Nanobody variants against a bacterial nucleotidyltransferase domain-containing protein

The target is a bacterial nucleotidyltransferase domain-containing protein, or possibly one domain of it. Its site joins an N-terminal helix, which mixes charged and hydrophobic side chains, with a strand at the C-terminus.

Target sequence: MLQIKKSLETMTDRLVREFNPEKIILFGSYAWGTPHRHSDVDILVIVKSADVPPTRRAARAYRCLQGLGIPAEIIVSTSQELERYRSVPASLTRRILEKGKVLYG

Starting binder, a 117-residue nanobody: QLQLVESGGGLVQAGGSLRLSCTASGSTGGMGWFRQGPGKEREFVAYIGYSDGGTYYADSVKGRFTISRDNAKNTLYLQMNSLKSEDTAVYYCAARDFEDDLIEIVWGKGTRVTVSS

Backbone model:
């Protein structure tokens, strides 16, 4: 857990620099489950606005996290997209907001 | 348990300056300042990164506020210049906690800043 905390700090810093987000939330097994050594680190990055589709935003996120050596799944959504369930299903959105671990914001 | 204690709040005239301090009882990850104005939700003010010490600011405070950290004193600062009435709020220090093998944000009790015209 200590090694992952240091990696999460670096991931958070890089994502803040890249996206200037409103919030970053850890979800999935590292937030509310029992992670295994092959488990992804699941991150939701919430931004005020975006001028490109979610897949392009995710690609930017993966590029800015290169070299960390930890498997991660990154979703970059606007607040509006989350409210309309366009990027993340409603049941998962609710779980992330209720049970996720806030890393930033 | 990580504890954060803010200080430096007070009453100041518009255009004036204040420096807020936040002393941490132990090791932290990234740290930041948030504020809650009357009848408003808590909002982001400034963040200083753990790994590279990079600083980030809300648009409403850019150019007026400066966040910094003194690792030797385990203290986070917020220098607030050119204060406006809109800056009136309770200011909270926040940090990621490393000490208990938990991933969580720890919050201070806050320090009140009142900007009079």
């Amino acid at each position: 857990m200590l090694q992952i905390k240091k990696s999460l700090e670096t991931m958070t810093d890089r994502l803040v620099r890249e996206f200037n987000p409103e919030k970053i939330i850890l979800f999935g097994s590292y937030a509310w489950g029992t992670p295994h050594r092959h488990s992804d680190v699941d991150i939701l990055v919430i931004v005020k606005s975006a001028d490109v589709p979610p897949t392009r935003r995710a690609a930017r996120a993966y590029r800015c996290l290169q070299g960390l050596g930890i498997p991660a799944e990154i979703i970059v959504s606007t607040s509006q997209e989350l409210e309309r369930y366009r990027s993340v299903p409603a049941s998962l959105t609710r779980r992330i907001l209720e049970k996720g671990k806030v890393l930033y914001g | 348990q990580l504890q954060l204690v803010e200080s430096g709040g007070g009453l100041v005239q518009a255009g004036g300056s204040l420096r807020l301090s936040c002393t941490a009882s132990g090791s932290t990850g990234g740290m930041g300042w948030f504020r809650q104005g009357p009848g408003k939700e808590r909002e982001f003010v400034a963040y200083i990164g753990y790994s590279d010490g990079g600083t980030y600011y809300a648009d409403s405070v850019k150019g007026r506020f400066t966040i910094s950290r003194d690792n030797a004193k385990n203290t986070l600062y917020l220098q607030m210049n050119s204060l406006k009435s809109e800056d009136t709020a309770v200011y909270y220090c926040a940090a990621r906690d490393f000490e208990d093998d938990l991933i969580e944000i720890v919050w201070g009790k806050g320090t009140r800043v009142t900007v009079s015209s």

All structures and binding outcomes here come from computation, and none is a measurement. Numbering runs sequentially along each chain, and residues belong to the binder unless marked as the target's. Each round changes the parent, the best design so far.

Round 1. The predicted affinity of the Tyr47→Val/Arg96→Lys/Ile103→Phe variant comes out far behind the parent's. In the parent, Tyr47 at the edge of CDR2 hydrogen-bonds to target Asp13. In CDR3, Arg96 forms a salt bridge with target Glu9, and Ile103 rests against target Lys5 and Leu8. The variant cannot be placed reliably, so its contacts are unknown, but keeping a positive charge at 96 is not enough in this combination.

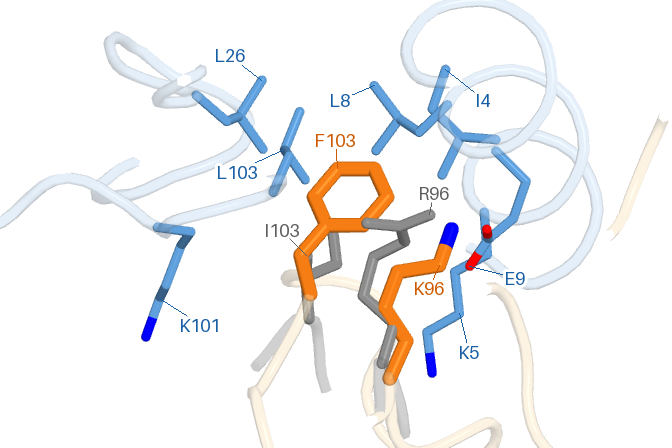
Arg96→Lys and Ile103→Phe overlaid on the parent pose near target Lys5, Leu8 and Glu9, with old side chains gray, new ones orange and target residues blue. Only one of the repeated predictions is pictured each time, with dashes for its possible hydrogen bonds; the discussion ignores those that don't recur across predictions.

Round 2. The Tyr47→Phe/Phe98→Leu/Asp101→Leu variant greatly underperforms the parent in modelled binding. Phenylalanine keeps the ring at 47 but lacks the hydroxyl that bonds to target Asp13. Leucine at 98 removes a ring lying against target Lys5 and Glu9, while Asp101 only grazes the target. Either loss could matter, but no dependable pose emerges to separate them.

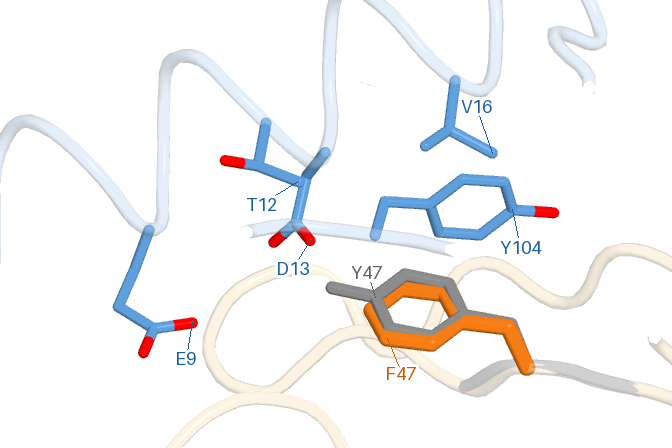
Tyr47→Phe on the parent pose, with target Asp13, Val16 and Tyr104.

Round 3. Judged against the parent, the Asp100→Ser variant's predicted hold is much looser. Asp100 in CDR3 makes only glancing contact with target Lys5, and the variant's placement is uncertain. Lost charge attraction or altered loop shape may contribute, but the contacts do not explain so large a drop.

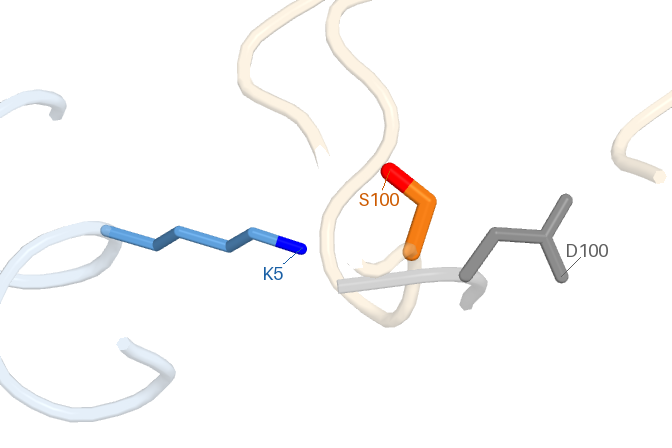
Asp100→Ser on the parent pose, beside target Lys5.

Round 4. With Ile105→Leu in place, the binder is predicted to bind worse. Ile105, late in CDR3, sits against target Val102 on the strand. Leucine is similarly hydrophobic but branches farther from the backbone, so shape may be the issue, although no trustworthy pose confirms this.

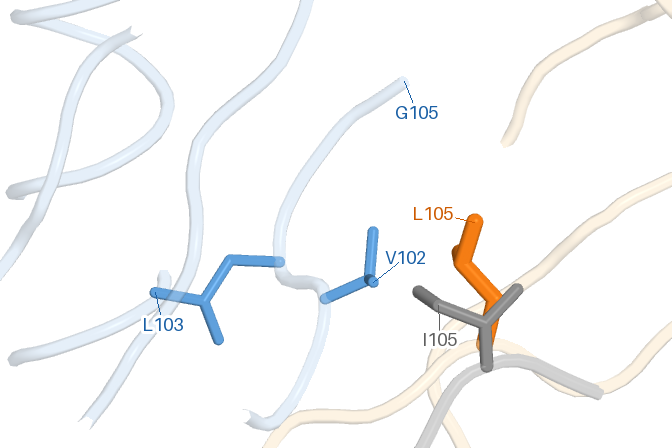
Ile105→Leu on the parent pose, near target Val102 and Leu103.

Round 5. With Asp52→Ser, the binder is expected to bind far less avidly. Asp52 in CDR2 lies near the like charge of target Asp13 but forms a salt bridge with target Arg17. Serine removes both charge interactions and leaves the pose unresolved, suggesting that the bridge is worth more than the repulsion costs.

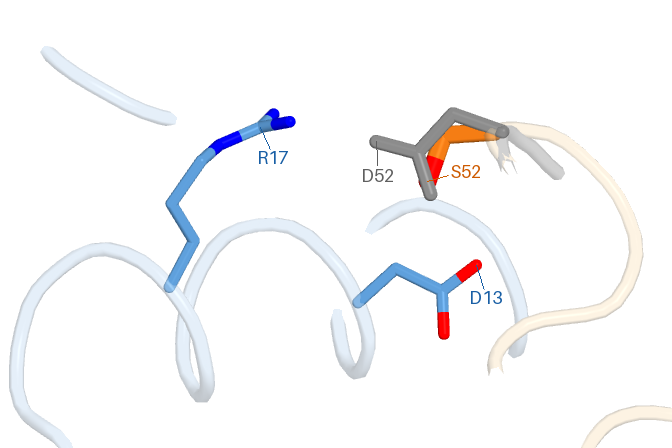
Asp52→Ser on the parent pose, with target Asp13 and Arg17.

Round 6. What Gly30→Pro does is sharply reduce predicted binding. Gly30 in CDR1 hydrogen-bonds through its backbone to target Glu9. Proline has no amide hydrogen to donate and restricts the backbone, either of which could explain why the variant finds no clear fit.

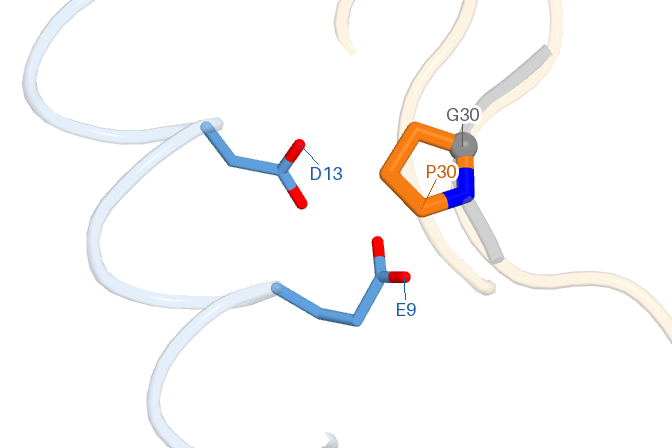
Gly30→Pro on the parent pose, near target Glu9 and Asp13.

Round 7. The computed affinity of the Ser51→Asn/Leu102→Asp variant comes out behind the parent's. Ser51 touches target Thr10 and bonds to target Asp13 through both backbone and side chain, while Leu102 has a backbone hydrogen bond with target Lys5. The larger asparagine may disturb the paired bonds, but the new contacts are uncertain and neither change is isolated.

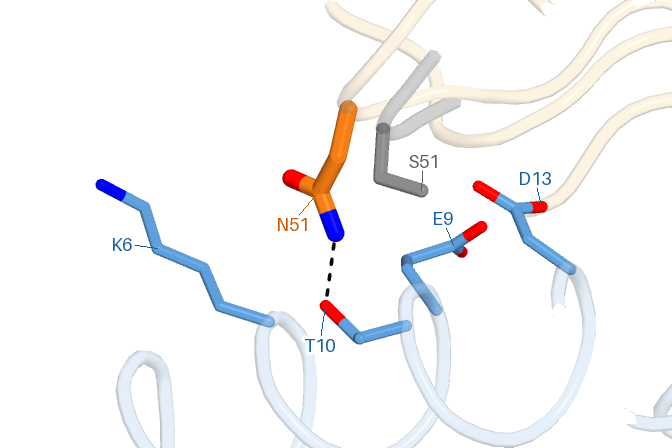
Ser51→Asn with target Glu9, Thr10 and Asp13.

Round 8. The Arg96→His/Leu102→Trp variant underperforms the parent in predicted binding. Arg96 spans both halves of the site, pairing with target Glu9 and bonding to the backbone of target Leu103. Histidine, shorter and mostly neutral, probably cannot do both. Without a reliable pose, the effect of tryptophan's bulk is unclear.

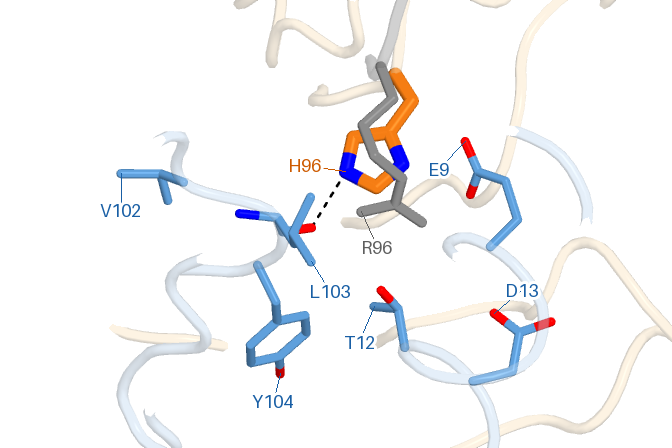
Arg96→His with target Glu9, Thr12 and Leu103.

Round 9. Against the parent, the Gly30→His/Ile103→Thr variant's modelled hold is far looser. Histidine adds bulk where the backbone approaches target Glu9, and threonine offers less hydrophobic surface to target Lys5 and Leu8. Crowding and poorer packing are both plausible, though the bound arrangement is undetermined.

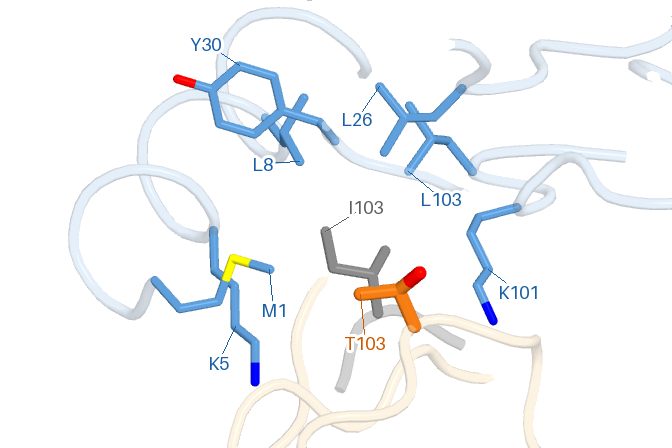
Ile103→Thr on the parent pose, near target Lys5, Leu8 and Leu26.

Round 10. With Gly30→Arg/Tyr50→Arg in place, the binder is computed to bind worse. Both original residues contact target Glu9, and the Tyr50 backbone bonds to target Asp13. Arginines might seem suited to these acids, but the variant has no convincing pose. Their long side chains may not fit where the backbone comes so close.

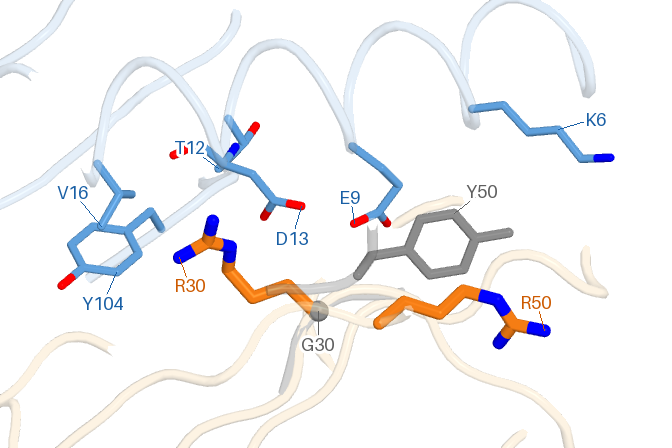
Gly30→Arg and Tyr50→Arg on the parent pose, near target Glu9 and Asp13.

Round 11. With Tyr47→Asn/Tyr50→Asn/Arg96→Tyr, the binder is predicted to bind much less avidly. The asparagines remove rings that lie against target Val16 and Tyr104 (from 47) and target Glu9 (from 50). Tyrosine at 96 cannot form a salt bridge. The complex is poorly defined, and the loss cannot be divided among the three.

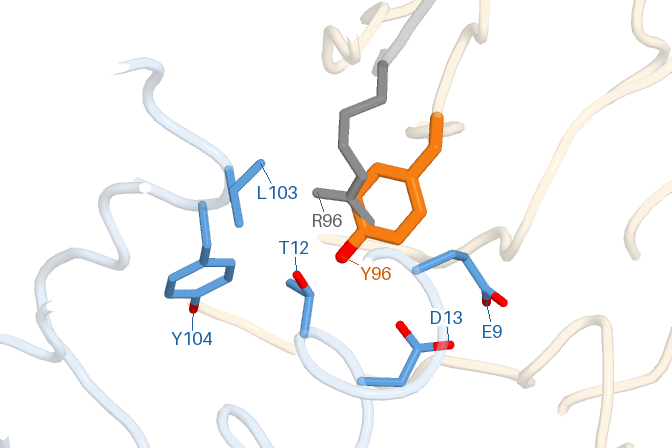
Arg96→Tyr with target Glu9, Thr12 and Leu103.

Round 12. The effect of Gly30→His/Gly49→Asn is a steep fall in computed binding. Gly30 bonds to target Glu9, while Gly49 in CDR2 merely brushes target Asp13. Side chains here may crowd the target helix or reshape the loops, though the model settles on no arrangement.

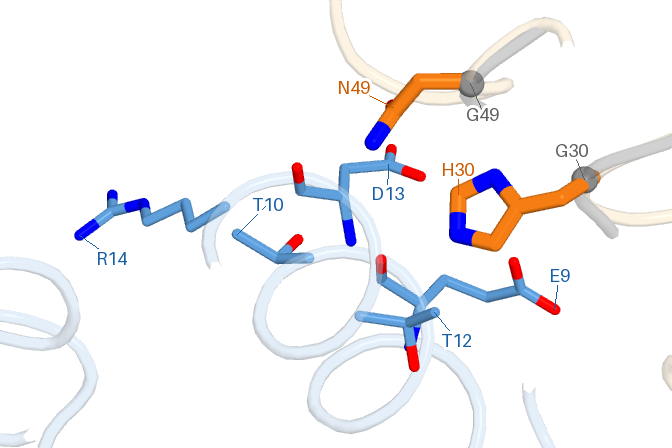
Gly30→His and Gly49→Asn on the parent pose, near target Glu9 and Asp13.

Round 13. The predicted affinity of the Arg96→His/Asp101→Tyr/Leu102→Tyr variant falls far behind the parent's. As in round 8, arginine's link between target Glu9 and Leu103 is removed and CDR3 gains aromatic bulk. The larger drop could reflect either tyrosine, but there is no firm pose to inspect.

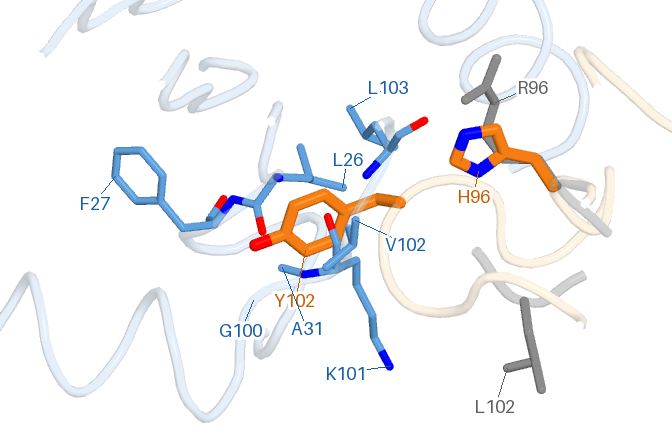
Arg96→His and Leu102→Tyr on the parent pose, with target Lys101, Val102 and Leu103.

Round 14. The Ser51→Gly/Asp100→Tyr/Asp101→Ser variant underperforms the parent by a wide margin in modelled binding. Glycine lacks the hydroxyl that bonds to target Asp13, and the other changes remove two acids at the fringe of target Lys5. Both effects may weaken the grip on the helix, though the variant's own contacts are unknown.

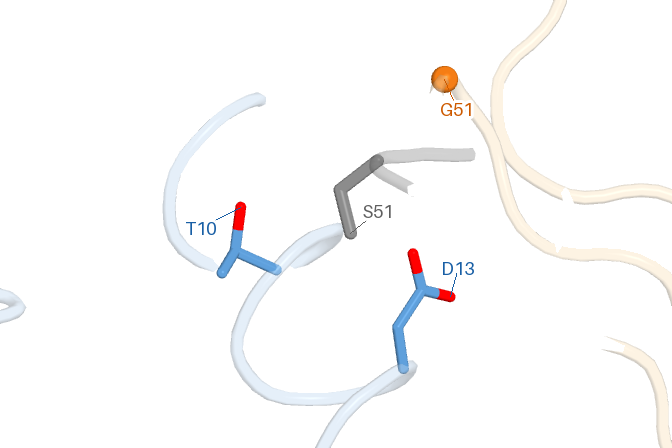
Ser51→Gly on the parent pose, beside target Thr10 and Asp13.

Round 15. Judged against the parent, the Tyr50→Trp/Asp100→Ser variant's predicted hold is much looser. Tryptophan enlarges the ring that lies on target Glu9, and no credible pose results. Since Asp100→Ser alone causes a large drop, this says little about tryptophan.

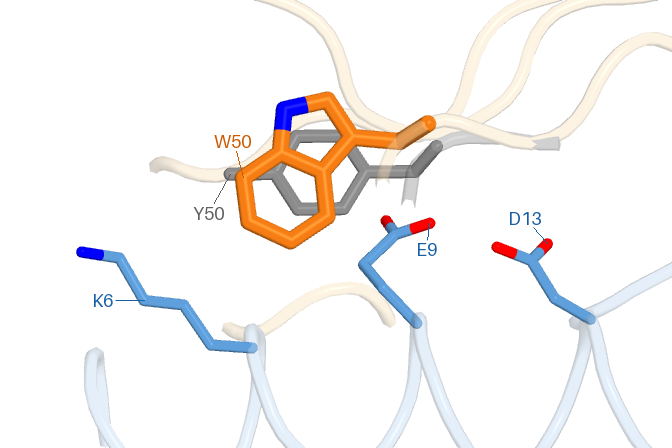
Tyr50→Trp on the parent pose, near target Lys6, Glu9 and Asp13.

Round 16. With Tyr50→Gly/Leu102→Asp in place, the binder is predicted to bind better than the parent, which is still the starting design. Gly50 gives up ring packing but makes backbone hydrogen bonds to target Glu9 as well as Asp13. Asp102 trades the backbone bond with target Lys5 for a salt bridge with target Lys101. Nearby, Glu104 now lies against target Lys101 and Val102, and Ile105 pairs backbone to backbone with target Val102. Closer engagement of both helix and strand may explain the gain. Both changes carry forward.

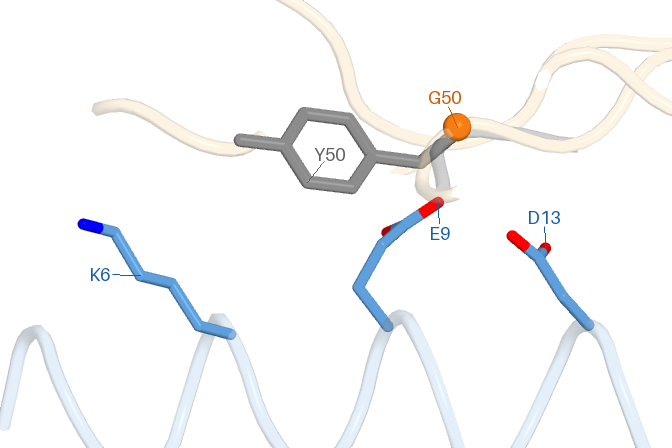
Tyr50→Gly with target Lys6, Glu9 and Asp13.

Round 17. With Asp102→Leu, the binder is expected to bind more avidly than its new parent. The salt bridge gives way to packing against target Lys101, whose long hydrocarbon stem can suit leucine, and Glu104 gains a hydrogen bond to the backbone of target Val102. This variant becomes the parent. It differs from the start only by Gly50, so glycine is favored over tyrosine in that background.

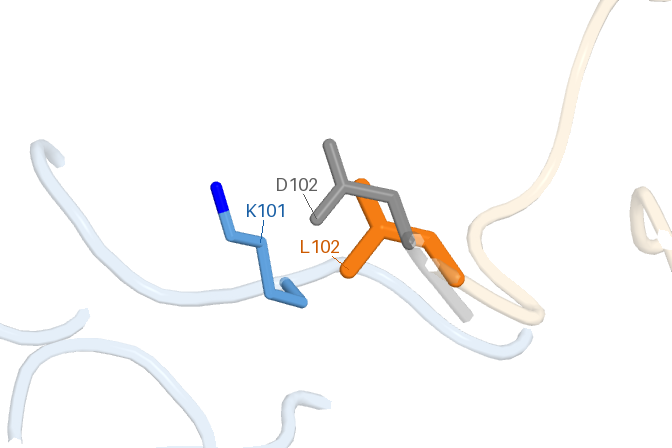
Asp102→Leu beside target Lys101.

Round 18. What Gly50→Tyr/Asp100→Ser/Ile105→Thr does is greatly boost predicted binding. Tyr50 again rests on target Glu9 in place of a backbone bond. Ser100 keeps the backbone bond with target Lys5 that Asp100 makes in this parent. Thr105 only skims target Val102, losing isoleucine's packing and backbone pairing. Elsewhere, Asp52 gains contact with target Asp13 and a salt bridge with target Arg17, and Phe44 meets target Gly105, while Phe34, Tyr47 and Arg96 each lose a packing contact. These mixed shifts do not readily explain the size of the gain. All three changes carry forward.

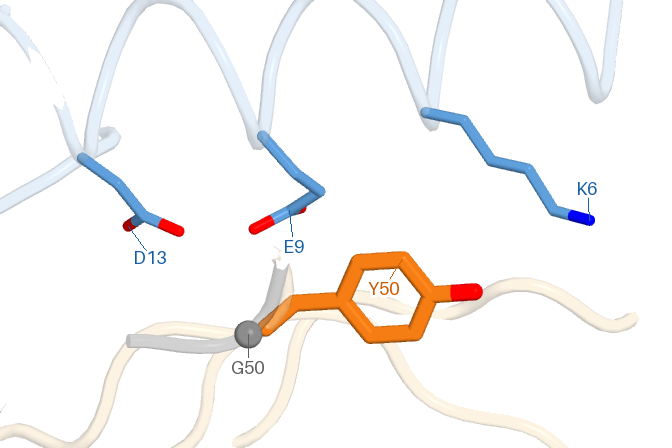
Gly50→Tyr with target Lys6, Glu9 and Asp13.

Round 19. The computed affinity of the Arg96→Ser variant comes out far behind the parent's, and the change is dropped. Serine is uncharged and probably too short to link target Glu9 with the backbone of target Leu103, and the variant cannot be positioned with confidence. This single change isolates the importance of Arg96.

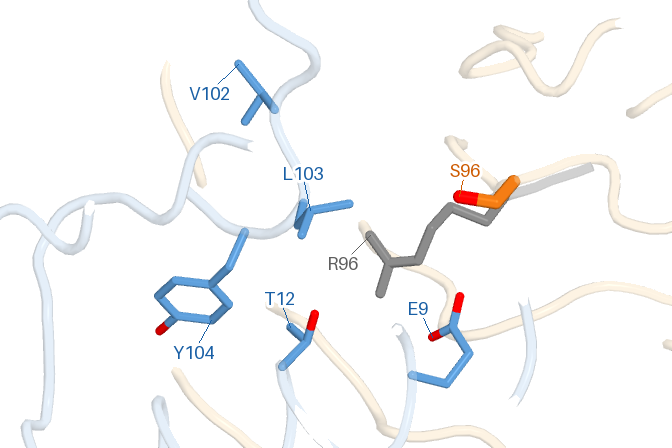
Arg96→Ser on the parent pose, near target Glu9 and Leu103.

The best design overall comes from round 18. It differs from the start by Asp100→Ser/Ile105→Thr, has a confidently modelled interface and is predicted to bind far better.

Final sequence: QLQLVESGGGLVQAGGSLRLSCTASGSTGGMGWFRQGPGKEREFVAYIGYSDGGTYYADSVKGRFTISRDNAKNTLYLQMNSLKSEDTAVYYCAARDFESDLIETVWGKGTRVTVSS

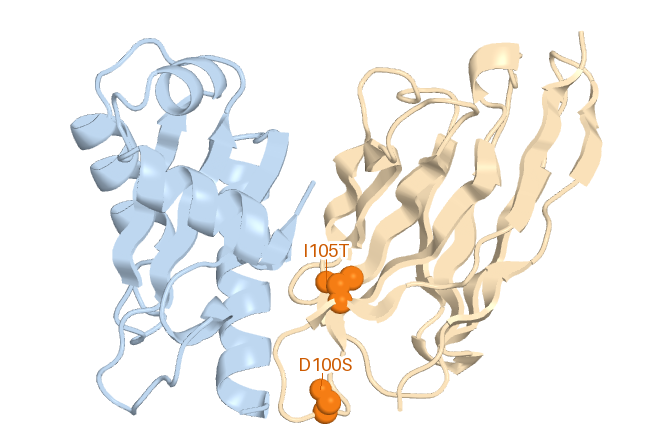
The final complex, with the target pale blue, the binder pale orange, and the Ser100 and Thr105 side chains as orange spheres.

The predictions favor a binder that holds the target's helix and strand together. Arginine at 96 supplies the length and charge to join target Glu9 and Leu103. Along the helix, they favor glycine at 30 and an acid at 52 facing target Arg17. Tyr47 and Ser51 supply hydroxyls to target Asp13, Phe98 lies against the start of the helix, and Ile103 reaches target Leu8, Leu26 and Tyr30, although these four are only changed in combinations. Phe34, Phe44 and Tyr56, never varied, add aromatic packing at the target's C-terminus.

Other preferences depend on context. Position 50 keeps its backbone bond to target Asp13 as either glycine or tyrosine, and leucine is favored over aspartate at 102. Ser100 is strongly disfavored alone yet strongly favored together with the small, polar Thr105, which is never tried by itself. The predictions argue against shortening Arg96, neutralizing Asp52, putting proline at 30 or leucine at 105, and assuming that a new salt bridge will beat hydrophobic packing.